# Reshaping a nanobody against a Pseudomonas DUF3077 protein

The target was a DUF3077 domain-containing protein from Pseudomonas, and the sequence used may represent just one domain of it. The binding site lay mostly on helices, where hydrophobic side chains mixed with polar and charged ones, and extended to the N-terminal loop.

Target sequence: MKKLVPDPPHIASYLTISPTLTREEAMASAVEVATAISDVLDVYFKTEPGAYRDRLFTASDYLGQLACALLEHKPGAQP

Starting nanobody: DVQLVESGGGLVQPGGSLRLSCAASESIMRSPTMAWYRQGPGEQRELVAVIIGPAITNYADSVKGRFTISRDNAKNMVYLLMSNLRPEDTAVYYCNRLNKEPWGQGTQVTVSS

This is the structural model for those sequences.
Amino acid sequence: MKKLVPDPPHIASYLTISPTLTREEAMASAVEVATAISDVLDVYFKTEPGAYRDRLFTASDYLGQLACALLEHKPGAQP
Amino acid sequence: DVQLVESGGGLVQPGGSLRLSCAASESIMRSPTMAWYRQGPGEQRELVAVIIGPAITNYADSVKGRFTISRDNAKNMVYLLMSNLRPEDTAVYYCNRLNKEPWGQGTQVTVSS
């Protein structure tokens, strides 16, 4: 099987969640990100096989990394 | 370096159920995205179910309502619970992260009356 799409960069290597973000704010943001993921995947299943569809799946993975970071956020943690 | 091992396939009658399991390396399970694909004879491998993080899931229309993907990161396992199986579900099933190497051997599911 040939590789279809290059691996996405690991977003945790480039970004951190603000230590001033509250747990409530992080959870609200995670819901918004999860909604975006759902929309991207819905479009994926309606798109023809090919590079565009592969990039949609990769985009959902980037958003997934963000959502996981938001869900794991602990308020007041300092860098 | 063991990467992906699928299991749980078999021969089942239409309307039956199977639970597929995928044992994946810790490095693969660090991916937020895990998915199940299937490939029927002479067909391209297609995505049928995806899970992102602990609970964000989506499915191909052909399996929605019948298949459930889940994951257990503590055990490095991904599952596909398949119910109300149809002959059209006959395929080799693979787990993977983003349609990329490495691939496992897959597990054969055969649904026939």
């Amino acid at each position: 099987m040939k590789k279809l799409v290059p691996d996405p960069p690991h977003i945790a290597s480039y970004l951190t969640i603000s230590p001033t973000l509250t747990r409530e704010e992080a959870m609200a943001s995670a819901v918004e990100v999860a909604t975006a993921i759902s929309d991207v995947l819905d479009v994926y299943f309606k798109t023809e096989p090919g590079a565009y569809r592969d990039r949609l799946f990769t985009a959902s993975d980037y958003l997934g990394q963000l959502a996981c970071a938001l869900l794991e956020h602990k308020p007041g943690a300092q860098p | 370096d063991v990467q992906l091992v699928e299991s749980g396939g078999g021969l089942v009658q239409p309307g039956g159920s199977l639970r597929l399991s995928c044992a994946a390396s810790e490095s693969i399970m660090r991916s937020p995205t895990m998915a199940w694909y299937r490939q029927g004879p002479g067909e391209q491998r297609e995505l049928v179910a995806v899970i992102i993080g602990p609970a964000i899931t989506n499915y191909a229309d052909s399996v929605k309502g019948r298949f459930t993907i889940s994951r257990d990161n503590a055990k490095n396992m991904v599952y596909l619970l398949m119910s109300n199986l149809r002959p059209e579900d006959t395929a080799v099933y693979y787990c993977n992260r983003l349609n990329k190497e490495p691939w496992g051997q897959g597990t054969q599911v055969t649904v026939s009356s």

All structures and binding effects here were computed rather than measured, and could be mistaken. Residues are numbered sequentially along each chain, not by an antibody scheme. Each mutant was built on and compared with the baseline, the best design up to that point.

## 1. Pro54Asn

Pro54, in the binder's CDR2 loop, rested against target Leu71. When it was swapped for asparagine, we saw looser predicted binding.

The mutant could not be placed on the target with confidence, so its contacts were unknown. Proline both restrains a loop and offers a nonpolar surface, and either may have helped the starting pose. The starting design remained the baseline.

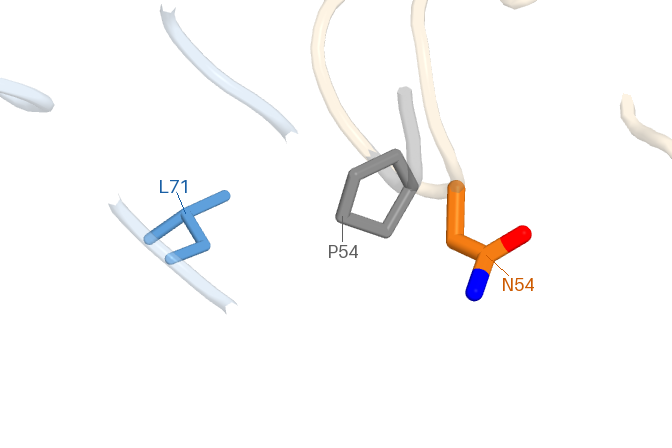
Pro54Asn near target Leu71, with the old side chain in gray, the new one in orange and the target in blue. In every panel, a dashed line is a polar contact in that particular model; a bond that most other predictions lack is treated as absent in the text.

## 2. Pro32Phe, Thr33Leu and Pro54Asp

In CDR1, Pro32 lay against target Gly64 and Gln65, while Thr33 touched target Phe57 and hydrogen-bonded to Asp61. Pro54 met target Leu71. Together, the swaps greatly strengthened predicted binding.

The nanobody shifted its pose. Phe32 spread across target Ala34, Ile37, Gly64, Ala67 and Leu71, Leu33 met target Ile37, and Asp54 had no lasting partner. Binder Ile52 gained target Ala34 and Ser38, and binder Asn58 hydrogen-bonded to that serine. Better coverage of a nonpolar helical surface probably helped, though no swap could be credited alone. All three entered the baseline.

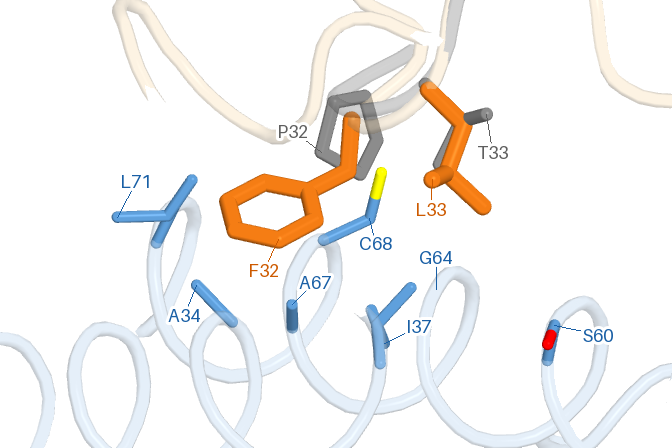
Pro32Phe and Thr33Leu near target Ala34, Ile37, Gly64, Ala67 and Leu71, with the old binder laid onto the new pose.

## 3. Leu98Asn, Lys100Arg and Glu101Asp

In CDR3, Leu98 contacted target Phe57, Ser60 and Asp61, Lys100 formed a salt bridge with target Asp61, and Glu101 grazed target Met1. These swaps within the binding region strongly disfavored modelled binding.

No reliable pose emerged. Two swaps preserved charge, making the loss of hydrophobic Leu98 a plausible but unproven cause. The baseline was kept.

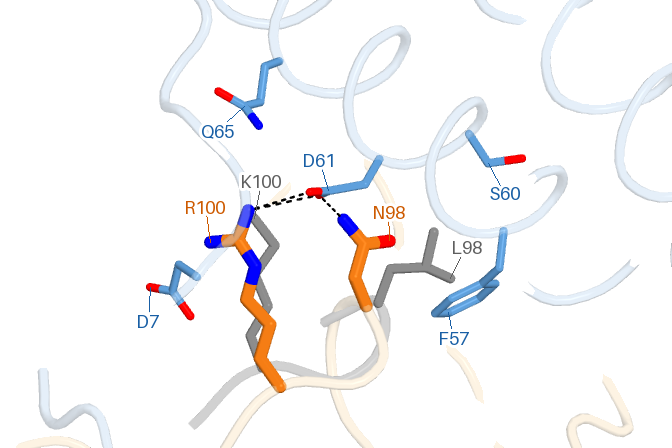
Leu98Asn and Lys100Arg near target Asp7, Phe57, Ser60, Asp61 and Gln65.

## 4. Leu33Thr, Val50Leu and Ile52Val

Leu33 touched target Ile37. In CDR2, Val50 sat on target Leu41, and Ile52 covered target Ala34, Ile37, Ser38 and Leu41. With these swaps, predicted binding came out far weaker than for the baseline.

The complex was too uncertain to reveal contacts. Though modest on paper, the swaps all reshaped side chains facing one hydrophobic patch and may have spoiled its fit. None was retained.

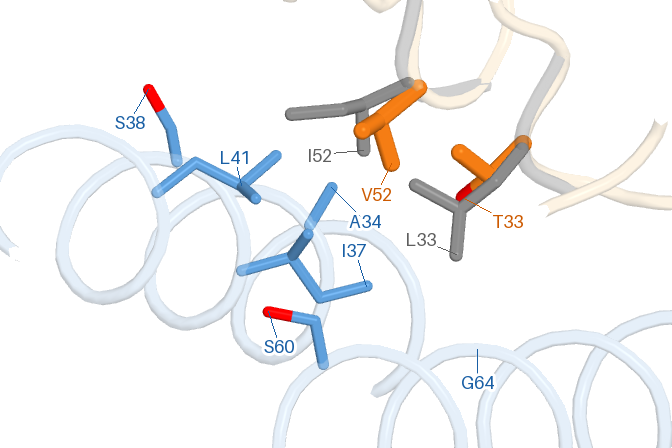
Ile52Val and Leu33Thr near target Ala34, Ile37, Ser38 and Leu41, with the mutant laid onto the baseline's pose.

## 5. Phe32Leu

Phe32 covered target Ala34, Ile37, Gly64, Ala67 and Leu71. The computed change in binding for Phe32Leu was essentially none.

Leu32 only brushed target Ile37, Ala67, Cys68 and Leu71. The pose shifted, with binder Asn58 settling against target Ser38 and binder Ile52 leaving target Leu41. This adjustment may have compensated for the smaller side chain, suggesting that the ring was not essential. The baseline kept Phe32.

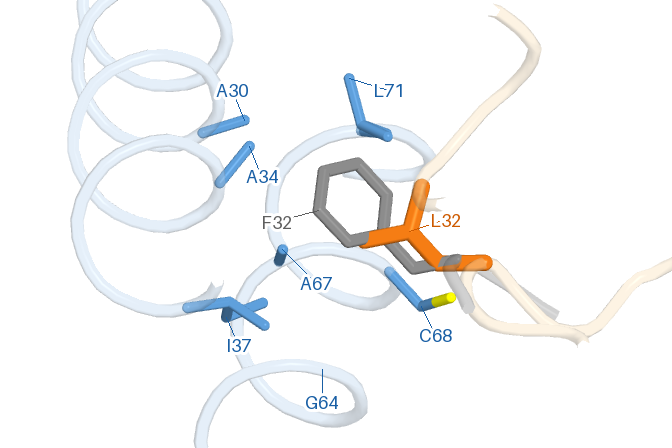
Phe32Leu near target Ala34, Ile37, Gly64, Ala67, Cys68 and Leu71.

## 6. Val50Leu and Asn99Leu

Val50 contacted target Leu41, while Asn99 in CDR3 hydrogen-bonded to the backbone of target Val5 and leaned on Phe57. When leucine was introduced at both positions, we saw much looser predicted binding.

The mutant had no trustworthy placement. Crowding at position 50 or the loss of a hydrogen-bonding side chain at 99 could have been responsible, but this pair could not separate them. Both swaps were dropped.

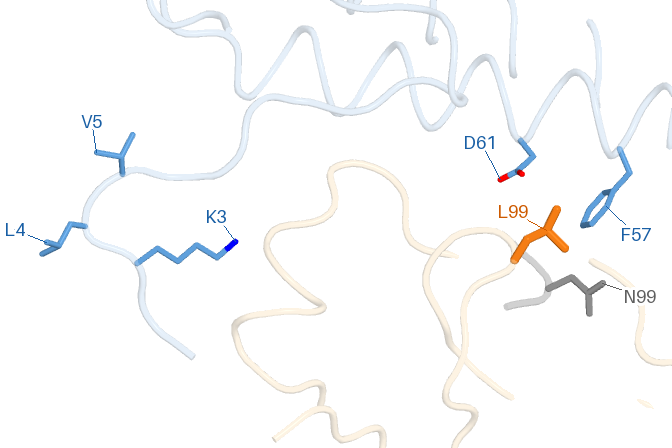
Asn99Leu near target Lys3, Leu4, Val5, Phe57 and Asp61.

## 7. Met34Leu

The binder's Met34, in CDR1, had no persistent contact with the target. Met34Leu strengthened predicted binding.

Leu34 also stayed out of the interface, but its neighbor Leu33 now reached target Gly64. This position usually points into a nanobody's core, so the swap may have acted indirectly by adjusting how CDR1 sat. Leu34 joined the baseline.

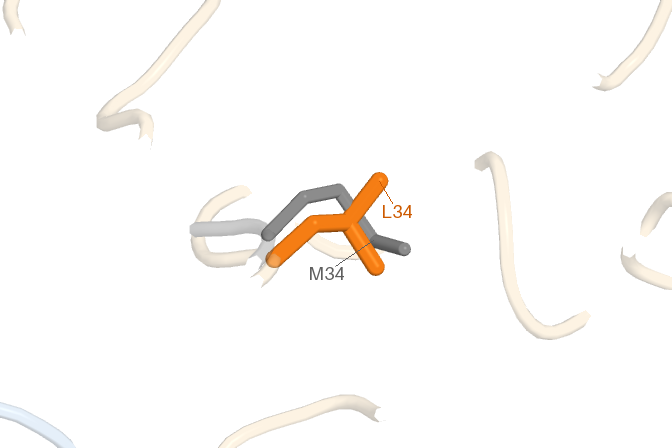
Met34Leu, with no target residue close enough to be drawn.

## 8. Val50Leu

Val50 rested on target Leu41. On its own, Val50Leu within the binding region strongly disfavored computed binding.

No dependable pose was found. Leucine is also hydrophobic, but it is longer and branches farther from the backbone, so shape was the likely problem. This swap could have sufficed to undermine mutants 4 and 6. Val50 stayed.

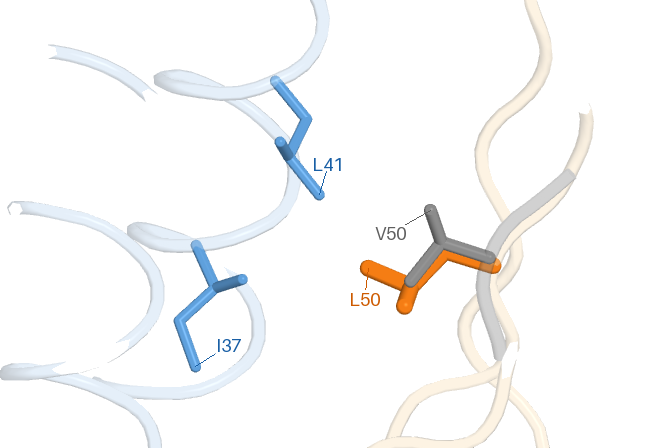
Val50Leu near target Ile37 and Leu41.

## 9. Tyr59Met and Leu98Phe

Tyr59 in CDR2 skimmed target Phe45, and Leu98 lay against target Phe57, Ser60 and Asp61. With both swaps, predicted binding came out stronger than for the baseline.

Met59 remained marginal, Phe98 kept the leucine's partners, and binder framework residue Tyr94 gained target Met1. A larger aromatic surface beside target Phe57 was a reasonable explanation, although Met59 may have contributed. Both swaps were carried into the new baseline.

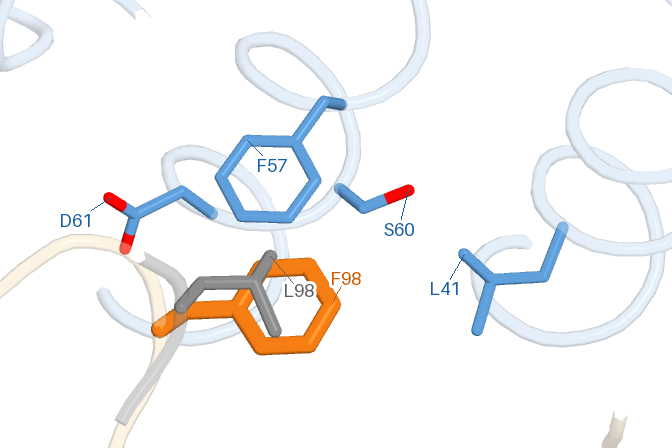
Leu98Phe near target Leu41, Phe57, Ser60 and Asp61.

## 10. Asn99Val and Glu101Leu

Asn99 hydrogen-bonded to the backbone of target Leu4 and Val5 and touched Phe57, while Glu101 grazed target Met1 and Lys3. The predicted change in binding for this pair was negligible.

Val99 merely brushed target Phe57, and Leu101 found no stable partner. Binder Tyr37 moved from target Leu4 to Phe57, and some other framework contacts disappeared. However, binder Glu46 formed a salt bridge with target Arg53, and Leu33 reached target Ser60, so gains may have balanced losses. The baseline stood.

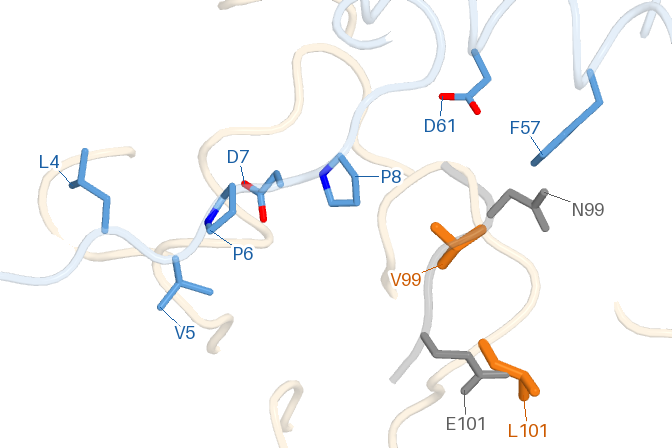
Asn99Val and Glu101Leu near target Leu4, Val5, Asp7 and Phe57.

## 11. Leu33Thr, Met59Tyr and Phe98Leu

These swaps restored starting residues. Leu33 had contacted target Ile37 and Gly64, Met59 had skimmed target Phe45, and Phe98 had covered target Phe57, Ser60 and Asp61. When all three were reverted, we saw much looser modelled binding.

Thr33 kept target Ile37 but lost Gly64, whereas Tyr59 and Leu98 retained their positions' partners. Thinner packing at 33 probably compounded the reversal of mutant 9. The baseline was unchanged.

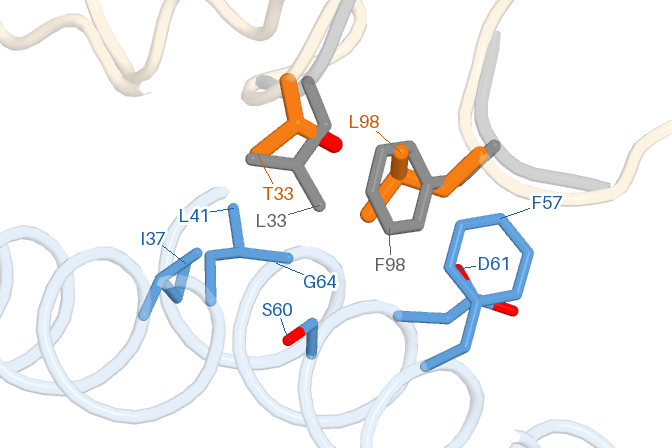
Phe98Leu and Leu33Thr near target Ile37, Phe57, Ser60, Asp61 and Gly64.

## 12. Leu33Thr

Leu33 spanned target Ile37 and Gly64. By itself, Leu33Thr greatly weakened predicted binding.

Thr33 scarcely reached target Ile37, and the binder's hold on the N-terminal loop frayed, with contacts lost at target Met1, Leu4 and Val5. Threonine is shorter and branches next to the backbone, so it probably could not fill the same space. This pointed to a role for the swap in mutants 4 and 11. Leu33 was kept.

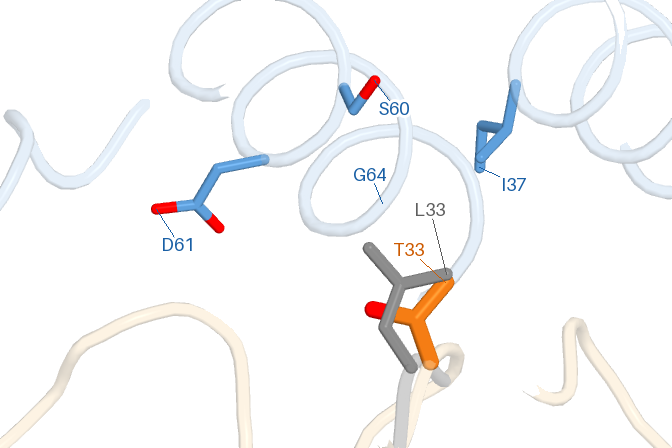
Leu33Thr near target Ile37, Ser60, Asp61 and Gly64.

## 13. Phe98Arg and Glu101Gly

Phe98 pressed against target Phe57, Ser60 and Asp61, and Glu101 lightly touched target Met1 and Lys3. These swaps in CDR3 strongly disfavored predicted binding.

Arg98 only grazed target Phe57 and formed no salt bridge with target Asp61, a reminder that nearby opposite charges need not pair. Gly101 made no lasting contact, and the framework lost contacts with target Met1 and Leu4. Lost aromatic packing or a floppier loop may have outweighed new contacts made by binder Phe32, Leu33 and Ile52. Neither swap was adopted.

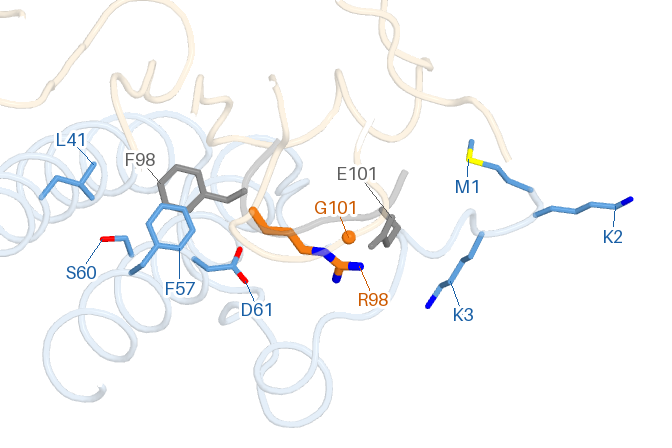
Phe98Arg and Glu101Gly near target Met1, Lys3, Phe57, Ser60 and Asp61.

## 14. Ile52Lys, Phe98Tyr and Glu101Asn

Ile52 sat on target Ala34, Ile37 and Ser38, Phe98 on target Phe57, Ser60 and Asp61, and Glu101 just reached target Met1 and Lys3. With these swaps, computed binding came out far weaker than for the baseline.

Lys52 lost target Ala34, Tyr98 added a hydrogen bond to target Ser60, and Asn101 brushed target Asp7. Placing a charge against hydrophobic target Ile37 may have been costly, though the effects could not be separated. The mutant was set aside.

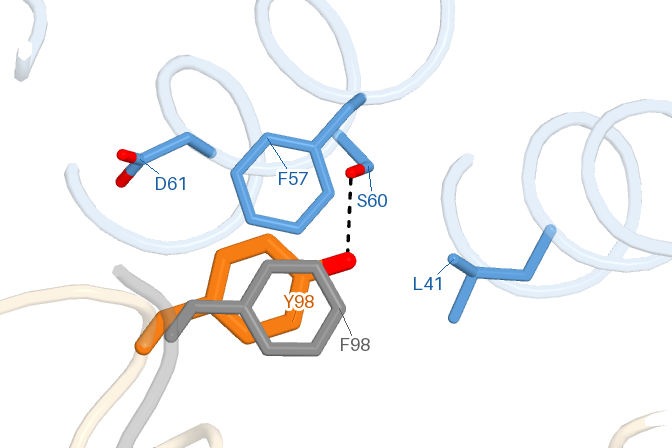
Phe98Tyr near target Leu41, Phe57, Ser60 and Asp61.

## 15. Leu33Tyr and Glu101Arg

Leu33 lay against target Ile37 and Gly64, while Glu101 skimmed target Met1 and Lys3. The predicted change in binding for this pair was a large decrease.

Tyr33 retained only target Ile37, Arg101 had no steady partner, and neighboring binder Phe32 lost target Gly64. Tyrosine may have been too bulky to let CDR1 sit closely, although an effect of arginine could not be excluded. The baseline held.

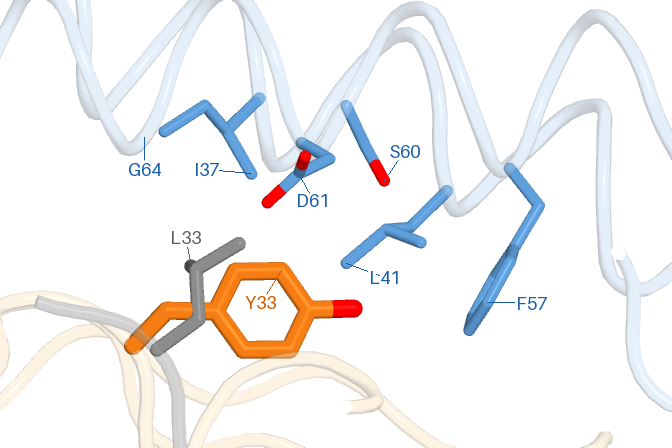
Leu33Tyr near target Ile37, Leu41, Ser60 and Gly64.

## 16. Asn58Ser, Phe98Tyr and Asn99Leu

Asn58 in CDR2 hydrogen-bonded to target Ser38 and Asp42 and contacted Leu41 and Phe45. Phe98 and Asn99 both met target Phe57, with Asn99 also bonding to the backbone of target Leu4 and Val5. When the swaps were introduced, we saw much looser predicted binding.

Ser58 kept target Leu41 and Asp42 but lost Ser38 and Phe45, and Leu99 lost the backbone bonds. Tyr98 again hydrogen-bonded to target Ser60, which apparently did not offset these losses, and burying its hydroxyl may have carried its own cost. None was kept.

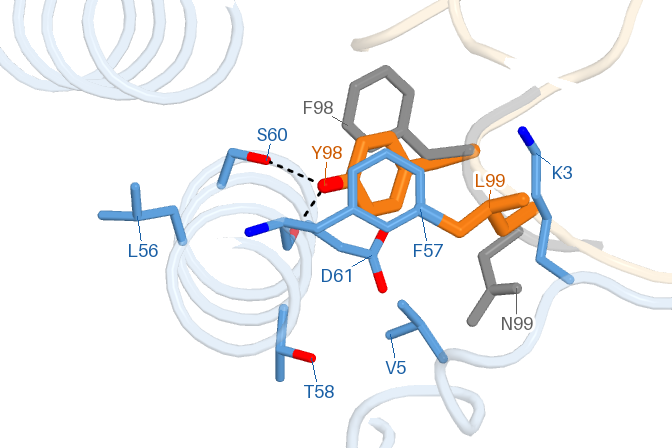
Asn99Leu and Phe98Tyr near target Val5, Phe57, Ser60 and Asp61.

## 17. Leu33Asn, Asn99Val and Glu101Trp

Leu33 touched target Ile37 and Gly64, Asn99 held the backbone of target Leu4 and Val5, and Glu101 grazed target Met1 and Lys3. The swaps left modelled binding about unchanged.

Asn33 kept target Ile37 and hydrogen-bonded to the backbone of target Ser60. Val99 gave up the backbone bonds, but Trp101 settled on target Val5 and Phe98 reached target Leu41. Asparagine resembles leucine in shape, which may explain why it was tolerated here when threonine had not been, though the tryptophan could also have compensated. The baseline stayed.

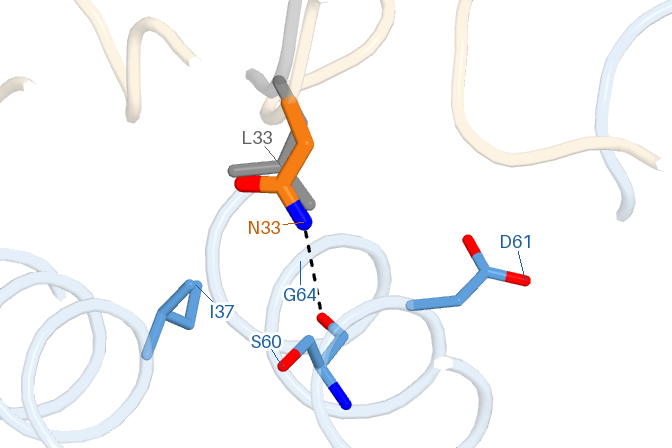
Leu33Asn near target Ile37, Ser60, Asp61 and Gly64.

## 18. Asn58Ile

Asn58 hydrogen-bonded to target Asp42 and to the side chain and backbone of target Ser38, while resting on Leu41 and Phe45. Asn58Ile within the binding region disfavored predicted binding.

Ile58 lay against target Leu41, Asp42 and Phe45 but made no hydrogen bonds. It probably covered polar groups without satisfying them, a cost that added hydrophobic surface did not repay. Asn58 was retained.

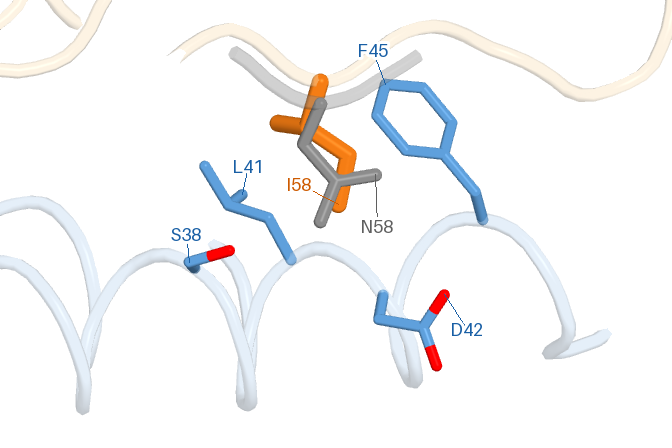
Asn58Ile near target Ser38, Leu41, Asp42 and Phe45.

## The resulting design and what the predictions favored

The best design was mutant 9, predicted to bind far better than the start. It carried Pro32Phe, Thr33Leu, Met34Leu, Pro54Asp, Tyr59Met and Leu98Phe.

Final nanobody: DVQLVESGGGLVQPGGSLRLSCAASESIMRSFLLAWYRQGPGEQRELVAVIIGDAITNMADSVKGRFTISRDNAKNMVYLLMSNLRPEDTAVYYCNRFNKEPWGQGTQVTVSS

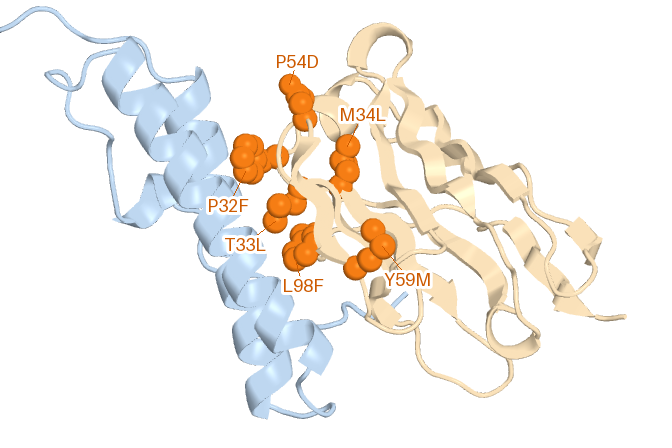
The final complex, with the target in pale blue, the binder in pale orange and side chains that differ from the start as orange spheres.

The predictions favored closely fitted hydrophobic side chains over the target's helices. Binder position 32 accepted phenylalanine or leucine near target Ile37, Ala67 and Leu71. Position 33 suited leucine against target Ile37 and Gly64, with similarly shaped asparagine tolerated in one combination, and binder Leu34 seemed to help indirectly. Val50 fitted target Leu41, Ile52 covered target Ala34 and Ile37, and Phe98 lay beside target Phe57. Framework Leu47, never varied, contacted target Tyr44, Phe45 and Phe57.

Among polar contacts, the predictions favored binder Asn58, whose amide suited target Ser38 and Asp42. The bonds from Asn99 to the target's N-terminal loop appeared replaceable, since valine was tolerated alongside a hydrophobic residue at 101.

The clearest swaps to avoid were Leu33Thr, Val50Leu and, less severely, Asn58Ile, each of which weakened predicted binding alone, as did Pro54Asn in the starting design. Tyrosine at 33, lysine at 52, serine at 58, leucine at 99, and asparagine, arginine or tyrosine at 98 appeared only in disfavored combinations, so the case against each was less certain.